# Nanobody replacements against an HxlR-type helix-turn-helix protein

The target is an HTH hxlR-type domain-containing protein from Bacteroidales, and the sequence used may be one domain of it. The binder is a 125-residue nanobody. All structures and binding outcomes here are computed, not measured.

Target sequence: MKYERKIPIDLDCGVTIYQIMVGGKWKPYLINCMNCGLKRPSELLRAIPGATKRVLAQKLNEMEQMGLVTKRLYPETPPRAEYELTETGRSLIPIIRLMDEWGLKHSCLFNEKGQYVGQNHGG

Starting nanobody: DVQLVESGGGLVQPGGSLRLSCAASGRTRGIYDTGWFRQAPGKEREFVVAIALLGLTIDAVSLEGRFTISRDNAKNTVYLQINSLRPEDTAVYYCASNTSDETGNVLRPESYDYWGQGTLVTVSS

Predicted complex (target, then binder):
């Protein structure tokens, strides 16, 4: 974004590139949903109940523009849309799994309300 | 290696509810996805519901939300809650899990490495 550029984007940093393509809310969830076999916008929305239809459509468009998904339109009444991961999009699944595994190993640092409580002192 | 044992099946009246359990043992920390499938006599095994990476739950839309899945990590157990039971829900119910990065499509039985023996649910007509 032209008005948000207070710090130059470091394109020599692979983590920065990842954050540009996949960062923010919902994209990892959408990638996993499509990897799980979901194709239609209604299926994706059903699987992510905290998201709105408009926000998911926006994220899917961003992902298509970045080459992470492809959209197919079927000539029906009304038209039916299906999304699929590209090879690039699918290659993100192992990365997302590793991030999830790492996070879950540290879940004991958080209480049931999701608040950080730090290292345990009661074993 | 993972072992899965289903329980909770039985005979129920139409409109009733039933909770099935899938207890996992062995190397359970490597489980990525856990799903429930069912197989009626003479039919192919069909997808019911799964709990997947990132805690996502995915259900078969044709089942109209009557089947929900939950997880109790302390007991290494996954539950299938079946509500508003119908005679067509009569089937052997199987739980399945995978531990492979290569098997992500939770809708397909081929994506699961480990299977339970099944528990019979019979809904009287």
């Amino acid at each position: 974004m032209k008005y948000e550029r207070k710090i130059p984007i470091d394109l020599d940093c692979g983590v920065t590139i990842y954050q540009i393509m996949v960062g923010g809310k919902w994209k990892p969830y959408l990638i996993n949903c499509m990897n799980c076999g979901l194709k239609r916008p209604s299926e994706l929305l059903r699987a992510i109940p905290g998201a709105t239809k408009r926000v998911l459509a926006q994220k899917l468009n961003e992902m298509e523009q970045m080459g992470l998904v492809t959209k197919r339109l079927y000539p029906e009444t009304p038209p039916r849309a299906e999304y699929e991961l590209t090879e690039t999009g699918r290659s993100l699944i192992p990365i997302i799994r590793l991030m999830d595994e790492w996070g879950l190993k540290h879940s004991c640092l958080f209480n049931e309300k999701g608040q950080y409580v730090g290292q345990n002192h009661g074993g | 290696d993972v072992q899965l044992v289903e329980s909770g099946g039985g005979l129920v009246q139409p409109g009733g509810s039933l909770r099935l359990s899938c207890a996992a043992s062995g190397r359970t920390r490597g489980i990525y996805d856990t799903g429930w499938f069912r197989q009626a006599p003479g039919k192919e095994r069909e997808f019911v519901v799964a709990i997947a990476l990132l805690g996502l739950t995915i259900d078969a839309v044709s089942l109209e939300g009557r089947f929900t899945i939950s997880r109790d990590n302390a007991k290494n157990t996954v539950y299938l809650q079946i509500n508003s039971l119908r005679p067509e829900d009569t089937a052997v119910y199987y739980c399945a899990s995978n531990t492979s990065d290569e098997t992500g499509n939770v809708l397909r039985p081929e994506s699961y490495d480990y299977w339970g023996q099944g528990t019979l649910v019979t809904v009287s007509s």

Numbering runs sequentially along each chain and follows no antibody scheme. The site on the target is mostly helical, taking in Pro28 to Cys36, Arg46, Ala47 and Ile93 to Lys105, plus the loop residues Gly37 and Leu38. The starting nanobody meets it with all three CDRs. Each mutant is built on the best design so far, called the working design, and compared with it.

## L56I+L107F

L56I+L107F is predicted to favor binding to the target. In CDR2, binder Ile56 lies against target Tyr29, Asn32 and Cys33, just as leucine does. In CDR3, binder Leu107 only grazes target Cys36 and Gly37, whereas Phe107 rests on target Leu38.

That added hydrophobic contact may explain the gain, though the replacements are not tested apart. It comes despite the loss of backbone hydrogen bonds from binder Ser100 and Asp101 to target Arg97. This mutant becomes the working design.

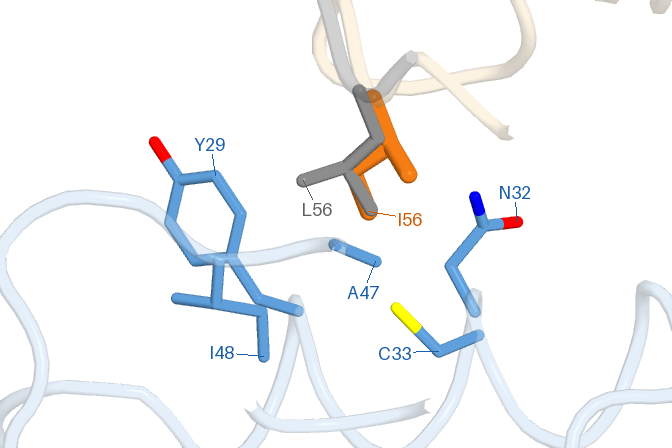
L56I beside target Tyr29, Asn32 and Cys33, with the old side chain gray, the new one orange and target residues blue. Dashes in these pictures mark polar contacts in a single prediction; the text goes by what most predictions agree on, which may be fewer bonds.

## L54N+T103W+G104V

The prediction for L54N+T103W+G104V is that binding is sharply down. Binder Leu54 in CDR2 normally sits among target Pro28, Tyr29, Ile96 and Asp100, a largely nonpolar patch that probably suits asparagine poorly. The other replacements add bulk in CDR3, where binder Thr103 touches target Asn35 and Gly104 skirts it. No reliable bound model emerges, so the cause is uncertain. The working design stays.

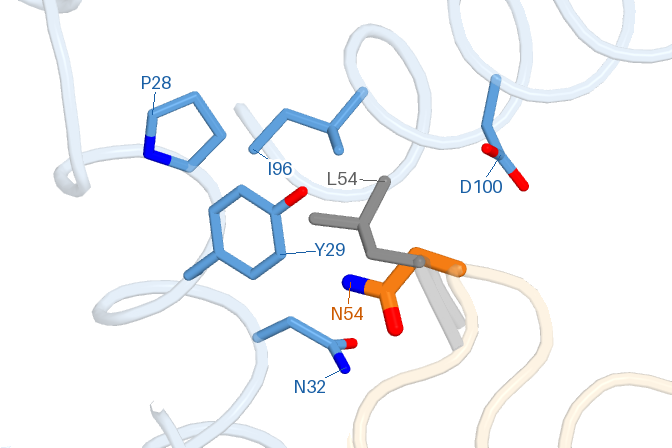
L54N, laid onto the working design's pose, with target Pro28, Tyr29, Ile96 and Asp100.

## L53N+L54K+D101F

Versus the working design, L53N+L54K+D101F is expected to bind far worse. Binder Leu53 ordinarily lies against target Asn32, Arg97 and Asp100, while binder Asp101 has no lasting contact to lose. The mutant cannot be placed on the target with confidence. Exchanging two adjacent leucines for an amide and a charge plausibly removes the hydrophobic center of the interface. Nothing is carried forward.

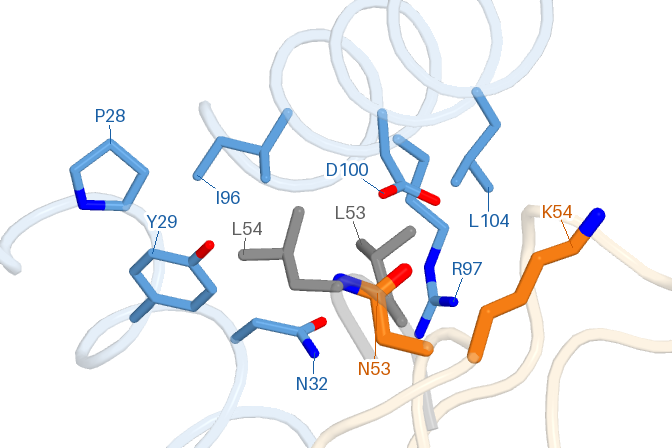
L53N and L54K with target Pro28, Tyr29, Asn32, Ile96, Arg97 and Asp100.

## L53K+L54Y+V106F

If L53K+L54Y+V106F is tested, it should come out far behind the working design. Its position on the target is unresolved, leaving only the old contacts to reason from. Binder Lys53 would bring a positive charge near target Arg97, and Tyr54 may be too large for the leucine's place. Binder Phe106 replaces a CDR3 valine that touches target Cys36 and pairs with its backbone. The mutant is set aside.

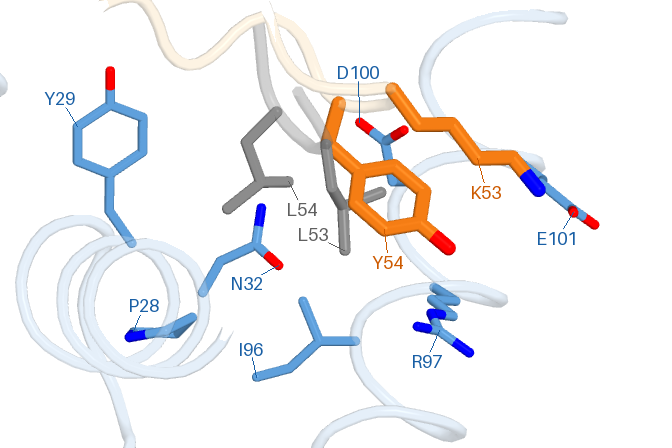
L54Y and L53K with target Pro28, Tyr29, Asn32, Ile96, Arg97 and Asp100.

## L53G+T103N+G104T

For L53G+T103N+G104T, the predicted consequence for complex formation is a loss. Binder Gly53 keeps the backbone hydrogen bond to target Asn32 but gives up the leucine's packing on Asn32, Arg97 and Asp100.

CDR3 gains contacts: binder Asn103 hydrogen-bonds to target Asn35 and Arg90, Thr104 bonds to the target's Asn35 backbone, and binder Asp101 meets target Arg97. These exposed additions apparently do not repay the missing leucine. The working design is unchanged.

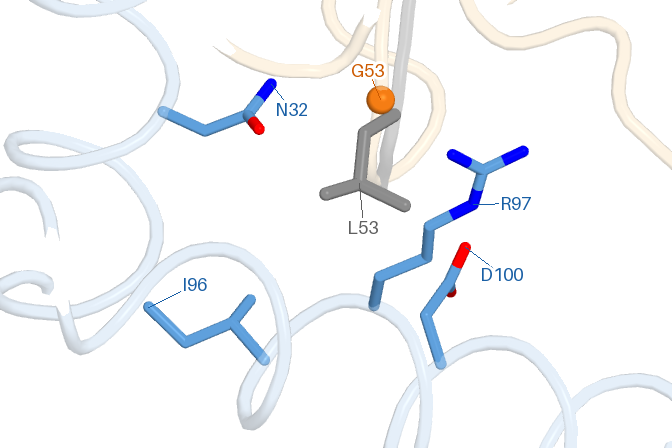
L53G with target Asn32, Ile96, Arg97 and Asp100.

## A52E+T103Q

A52E+T103Q is predicted to strongly disfavor binding, and yields no trustworthy pose. Binder Ala52 in CDR2 only brushes target Asn32 and Cys36, so glutamate may be forcing a long, charged side chain into little space. Binder Gln103 replaces the threonine that touches target Asn35 and could also contribute. Neither is kept.

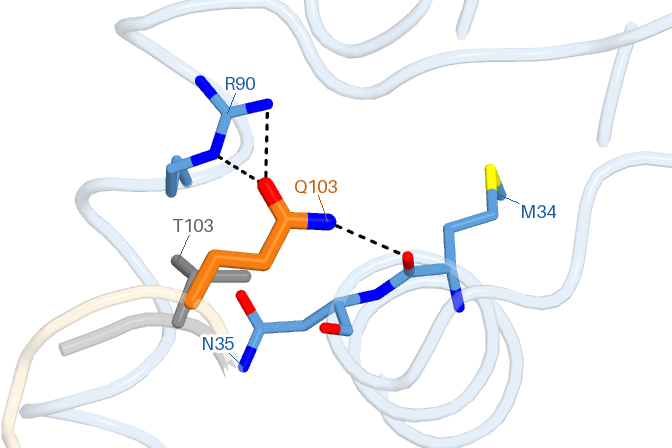
T103Q with target Met34, Asn35 and Arg90.

## I58D+T103S

The computed call for I58D+T103S is that binding is steeply down, with no settled pose. Binder Ile58 in CDR2 covers target Cys36 and Leu38, nonpolar partners that offer aspartate no compensation for shedding water. This seems a likelier cause than the small trim at binder position 103, beside target Asn35. The working design stands.

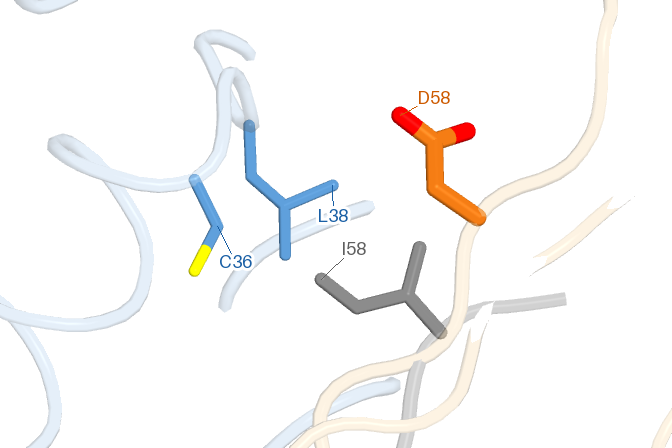
I58D with target Cys36 and Leu38.

## L54I+I56V+T103A

Against the working design, L54I+I56V+T103A is modelled to bind worse. Binder Ile54 still touches target Pro28, Tyr29 and Asp100, but trades Ile96 for Asn32. Binder Val56 no longer reaches target Asn32, Ala103 all but leaves target Asn35, and binder Leu53 loses target Asp100. Even conservative replacements appear to loosen the fit, suggesting that shape matters as well as hydrophobicity. They are dropped.

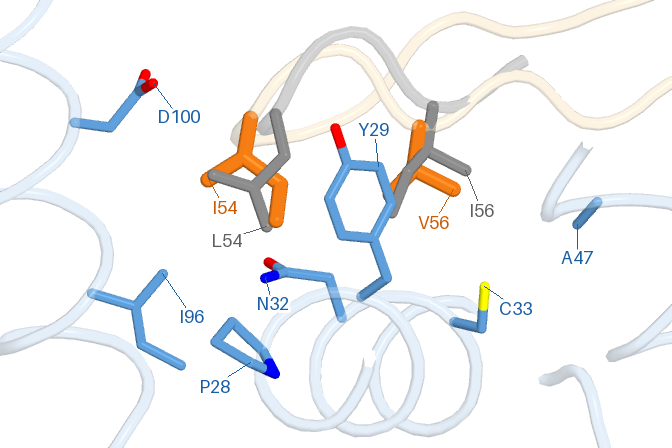
L54I and I56V with target Pro28, Tyr29, Asn32, Cys33, Ile96 and Asp100.

## D33N+T57I+D101T

If tested, D33N+T57I+D101T should come out ahead of the working design. Where binder Asp101 has no stable partner, Thr101 packs against target Ile93 and makes a backbone hydrogen bond with target Asn35. Binder Thr99 also gains a backbone hydrogen bond with target Arg97. Binder positions 33 in CDR1 and 57 in CDR2 remain marginal, grazing target Cys36 and Ala47 respectively.

An uncharged threonine plausibly suits the target's Ile93 better than aspartate does, but no mutant isolates it. All three replacements enter the working design.

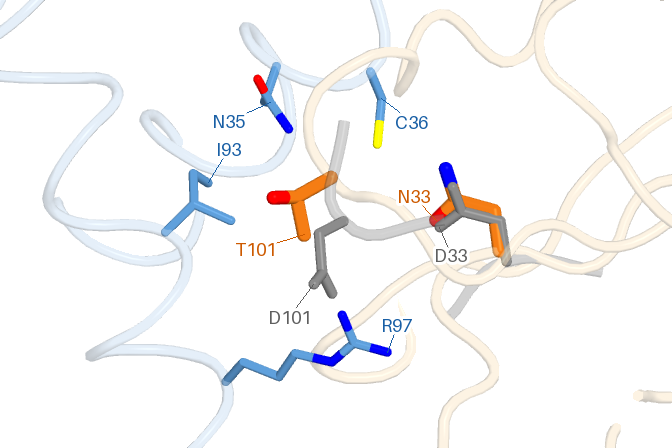
D101T and D33N with target Asn35, Cys36, Ile93 and Arg97.

## Y32W+D59N

The expected effect of Y32W+D59N on complex formation is a loss. Binder Tyr32 in CDR1 now hydrogen-bonds to target Asn32 and Asn35 and lies on Ile93 and Arg97. Tryptophan keeps the packing but, lacking the hydroxyl, makes neither bond. Binder Asn59 in CDR2 forfeits the aspartate's salt bridge to target Arg46.

Binder Val61 also leaves target Arg46, and the backbone bonds of binder Thr99 and Thr101 disappear. Either replacement could be responsible, and neither is retained.

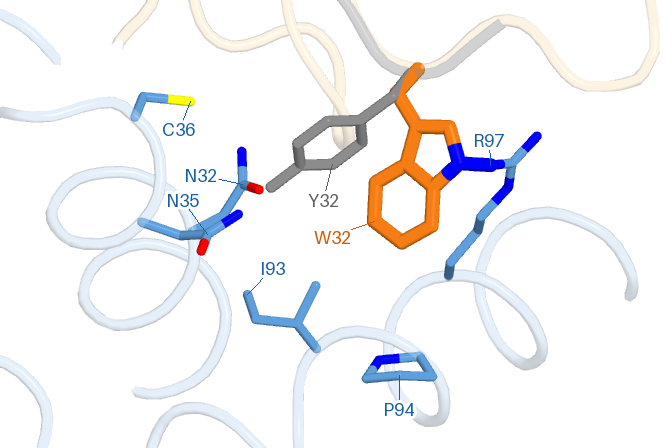
Y32W with target Asn32, Asn35, Ile93 and Arg97.

## T101V+N105W+V106Y

T101V+N105W+V106Y is predicted to heavily disfavor binding. Binder Val101 preserves the threonine's contacts and adds target Arg97, while Trp105, like the asparagine it replaces, hardly touches the target. Binder Tyr106 loses both the valine's packing and its backbone pairing with target Cys36.

Binder Phe107 comes away from target Gly37 and Leu38, and binder Tyr32 shifts from target Arg97 to Cys36. The two new rings may be prying this stretch of CDR3 off the target. The mutant is not adopted.

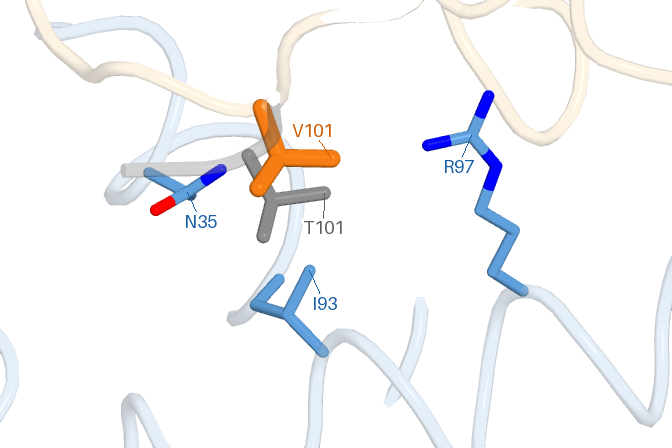
T101V with target Asn35, Ile93 and Arg97.

## R29N+Y32R

The prediction for R29N+Y32R is that binding is down. Binder Arg29 in CDR1 forms a salt bridge with target Glu101, albeit near the like-charged Lys105, whereas Asn29 finds no steady partner. Binder Arg32 takes over the bridge, but sits against positively charged target Arg97 and lacks the tyrosine's hydrogen bonds and Ile93 contact.

Backbone bonds from binder Gly30 and Thr99 to target Arg97 go too. Moving the charge seems a poor trade, and the working design stays.

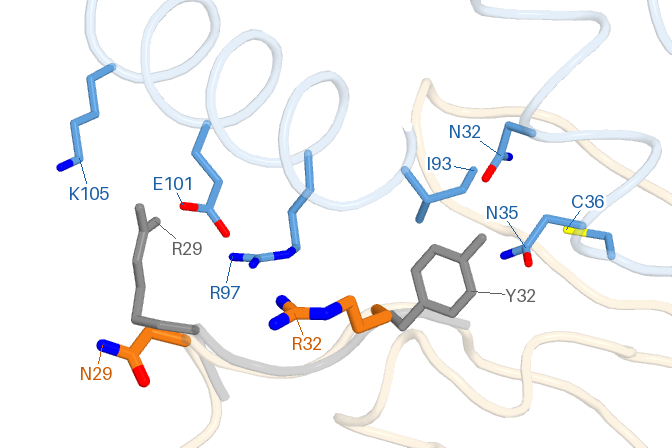
Y32R and R29N with target Asn32, Asn35, Arg97, Glu101 and Lys105.

## I56M+I57S+G104Y

Relative to the working design, I56M+I57S+G104Y is expected to bind worse. Binder Met56 keeps the isoleucine's partners and extends to target Ala47 and Ile48. Binder Ser57 and Tyr104 stay at the fringe, like the residues they replace.

Meanwhile binder Tyr32 loses both hydrogen bonds and binder Leu53 loses target Asp100. The wider reach may come at the expense of the central fit, although the contacts do not show which replacement disturbs it. None is carried forward.

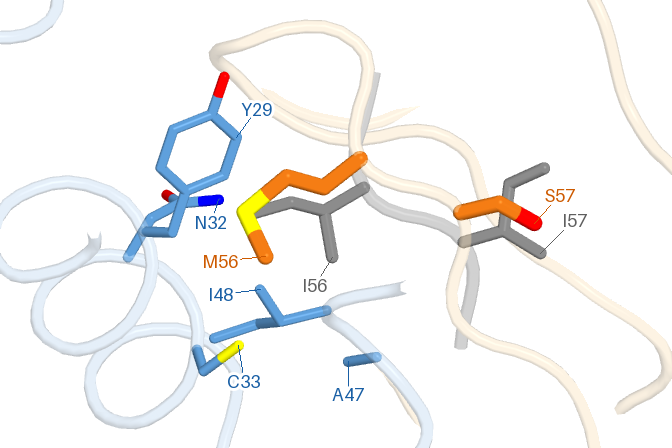
I56M and I57S with target Tyr29, Asn32, Cys33, Ala47 and Ile48.

## Y32R+L54Y+G104L

If tested, Y32R+L54Y+G104L should finish far behind the working design, and no dependable pose is found. It removes binder Tyr32 from its polar partners and enlarges the peripheral Gly104. It also puts a ring in place of binder Leu54, beside target Pro28 and Tyr29. Since Y32R retains a pose in the R29N mutant and neither L54Y mutant does, position 54 is the main suspect. The mutant is discarded.

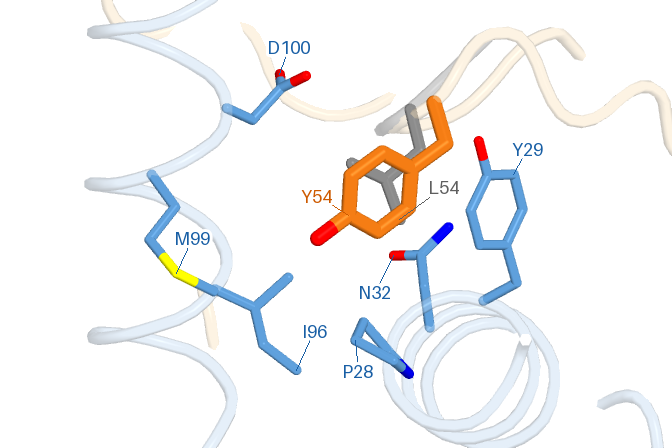
L54Y with target Pro28, Tyr29, Ile96 and Asp100.

## R29S+L53G+T99V

For R29S+L53G+T99V, the computed consequence for complex formation is a loss. Binder Ser29 cannot sustain the salt bridge to target Glu101. Binder Gly53 again keeps its backbone bond but abandons the packing, which by now includes target Ile96. Binder Val99 retains the backbone bond to target Arg97, while binder Tyr32 loses its bond to target Asn35. The two shortened side chains probably account for the decline, and the working design remains.

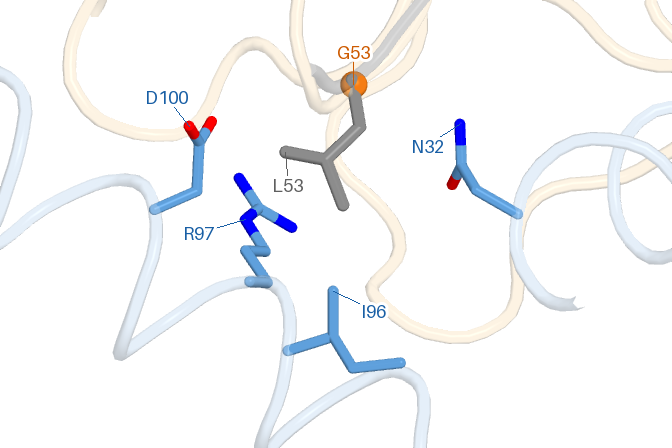
L53G with target Asn32, Ile96, Arg97 and Asp100.

## Final design: D33N+L56I+T57I+D101T+L107F

The best design overall combines the two adopted mutants. It has a confidently modelled interface and is predicted to bind far better than the starting nanobody.

Final sequence: DVQLVESGGGLVQPGGSLRLSCAASGRTRGIYNTGWFRQAPGKEREFVVAIALLGIIIDAVSLEGRFTISRDNAKNTVYLQINSLRPEDTAVYYCASNTSTETGNVFRPESYDYWGQGTLVTVSS

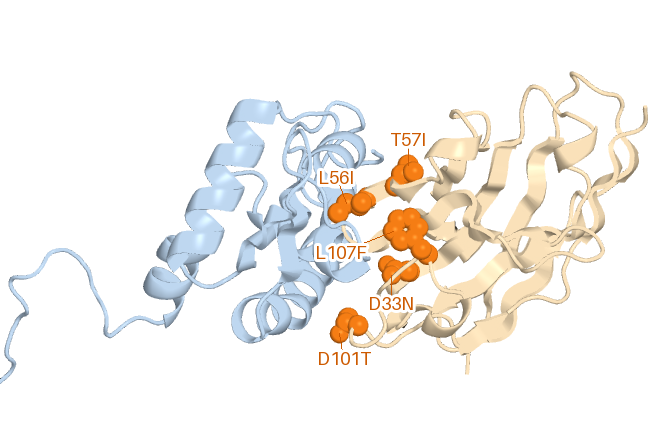
The whole final complex, with the target pale blue, the binder pale orange and side chains that differ from the start as orange spheres.

## What this target wants from a binder

The predictions favor a hydrophobic CDR2. Binder Leu53 and Leu54 fit between the target's Pro28 to Asn32 and Ile96 to Asp100 stretches, Ile56 covers target Tyr29 and Cys33, and Ile58 covers target Cys36 and Leu38.

In CDR3 they favor a compact Val106 paired with target Cys36, an aromatic Phe107 over target Leu38, and a small, uncharged residue at binder position 101 beside target Ile93. Around this core, binder Tyr32 supplies hydrogen bonds to target Asn32 and Asn35, while binder Arg29 and Asp59 form salt bridges with target Glu101 and Arg46.

The predictions argue against polar or charged residues at binder positions 53, 54 and 58, glycine at 53, glutamate at 52, and rings at 54 or 106. New contacts at the rim do not appear to make up for a weakened core. Every mutant carries several replacements, so these position-by-position preferences are inferences.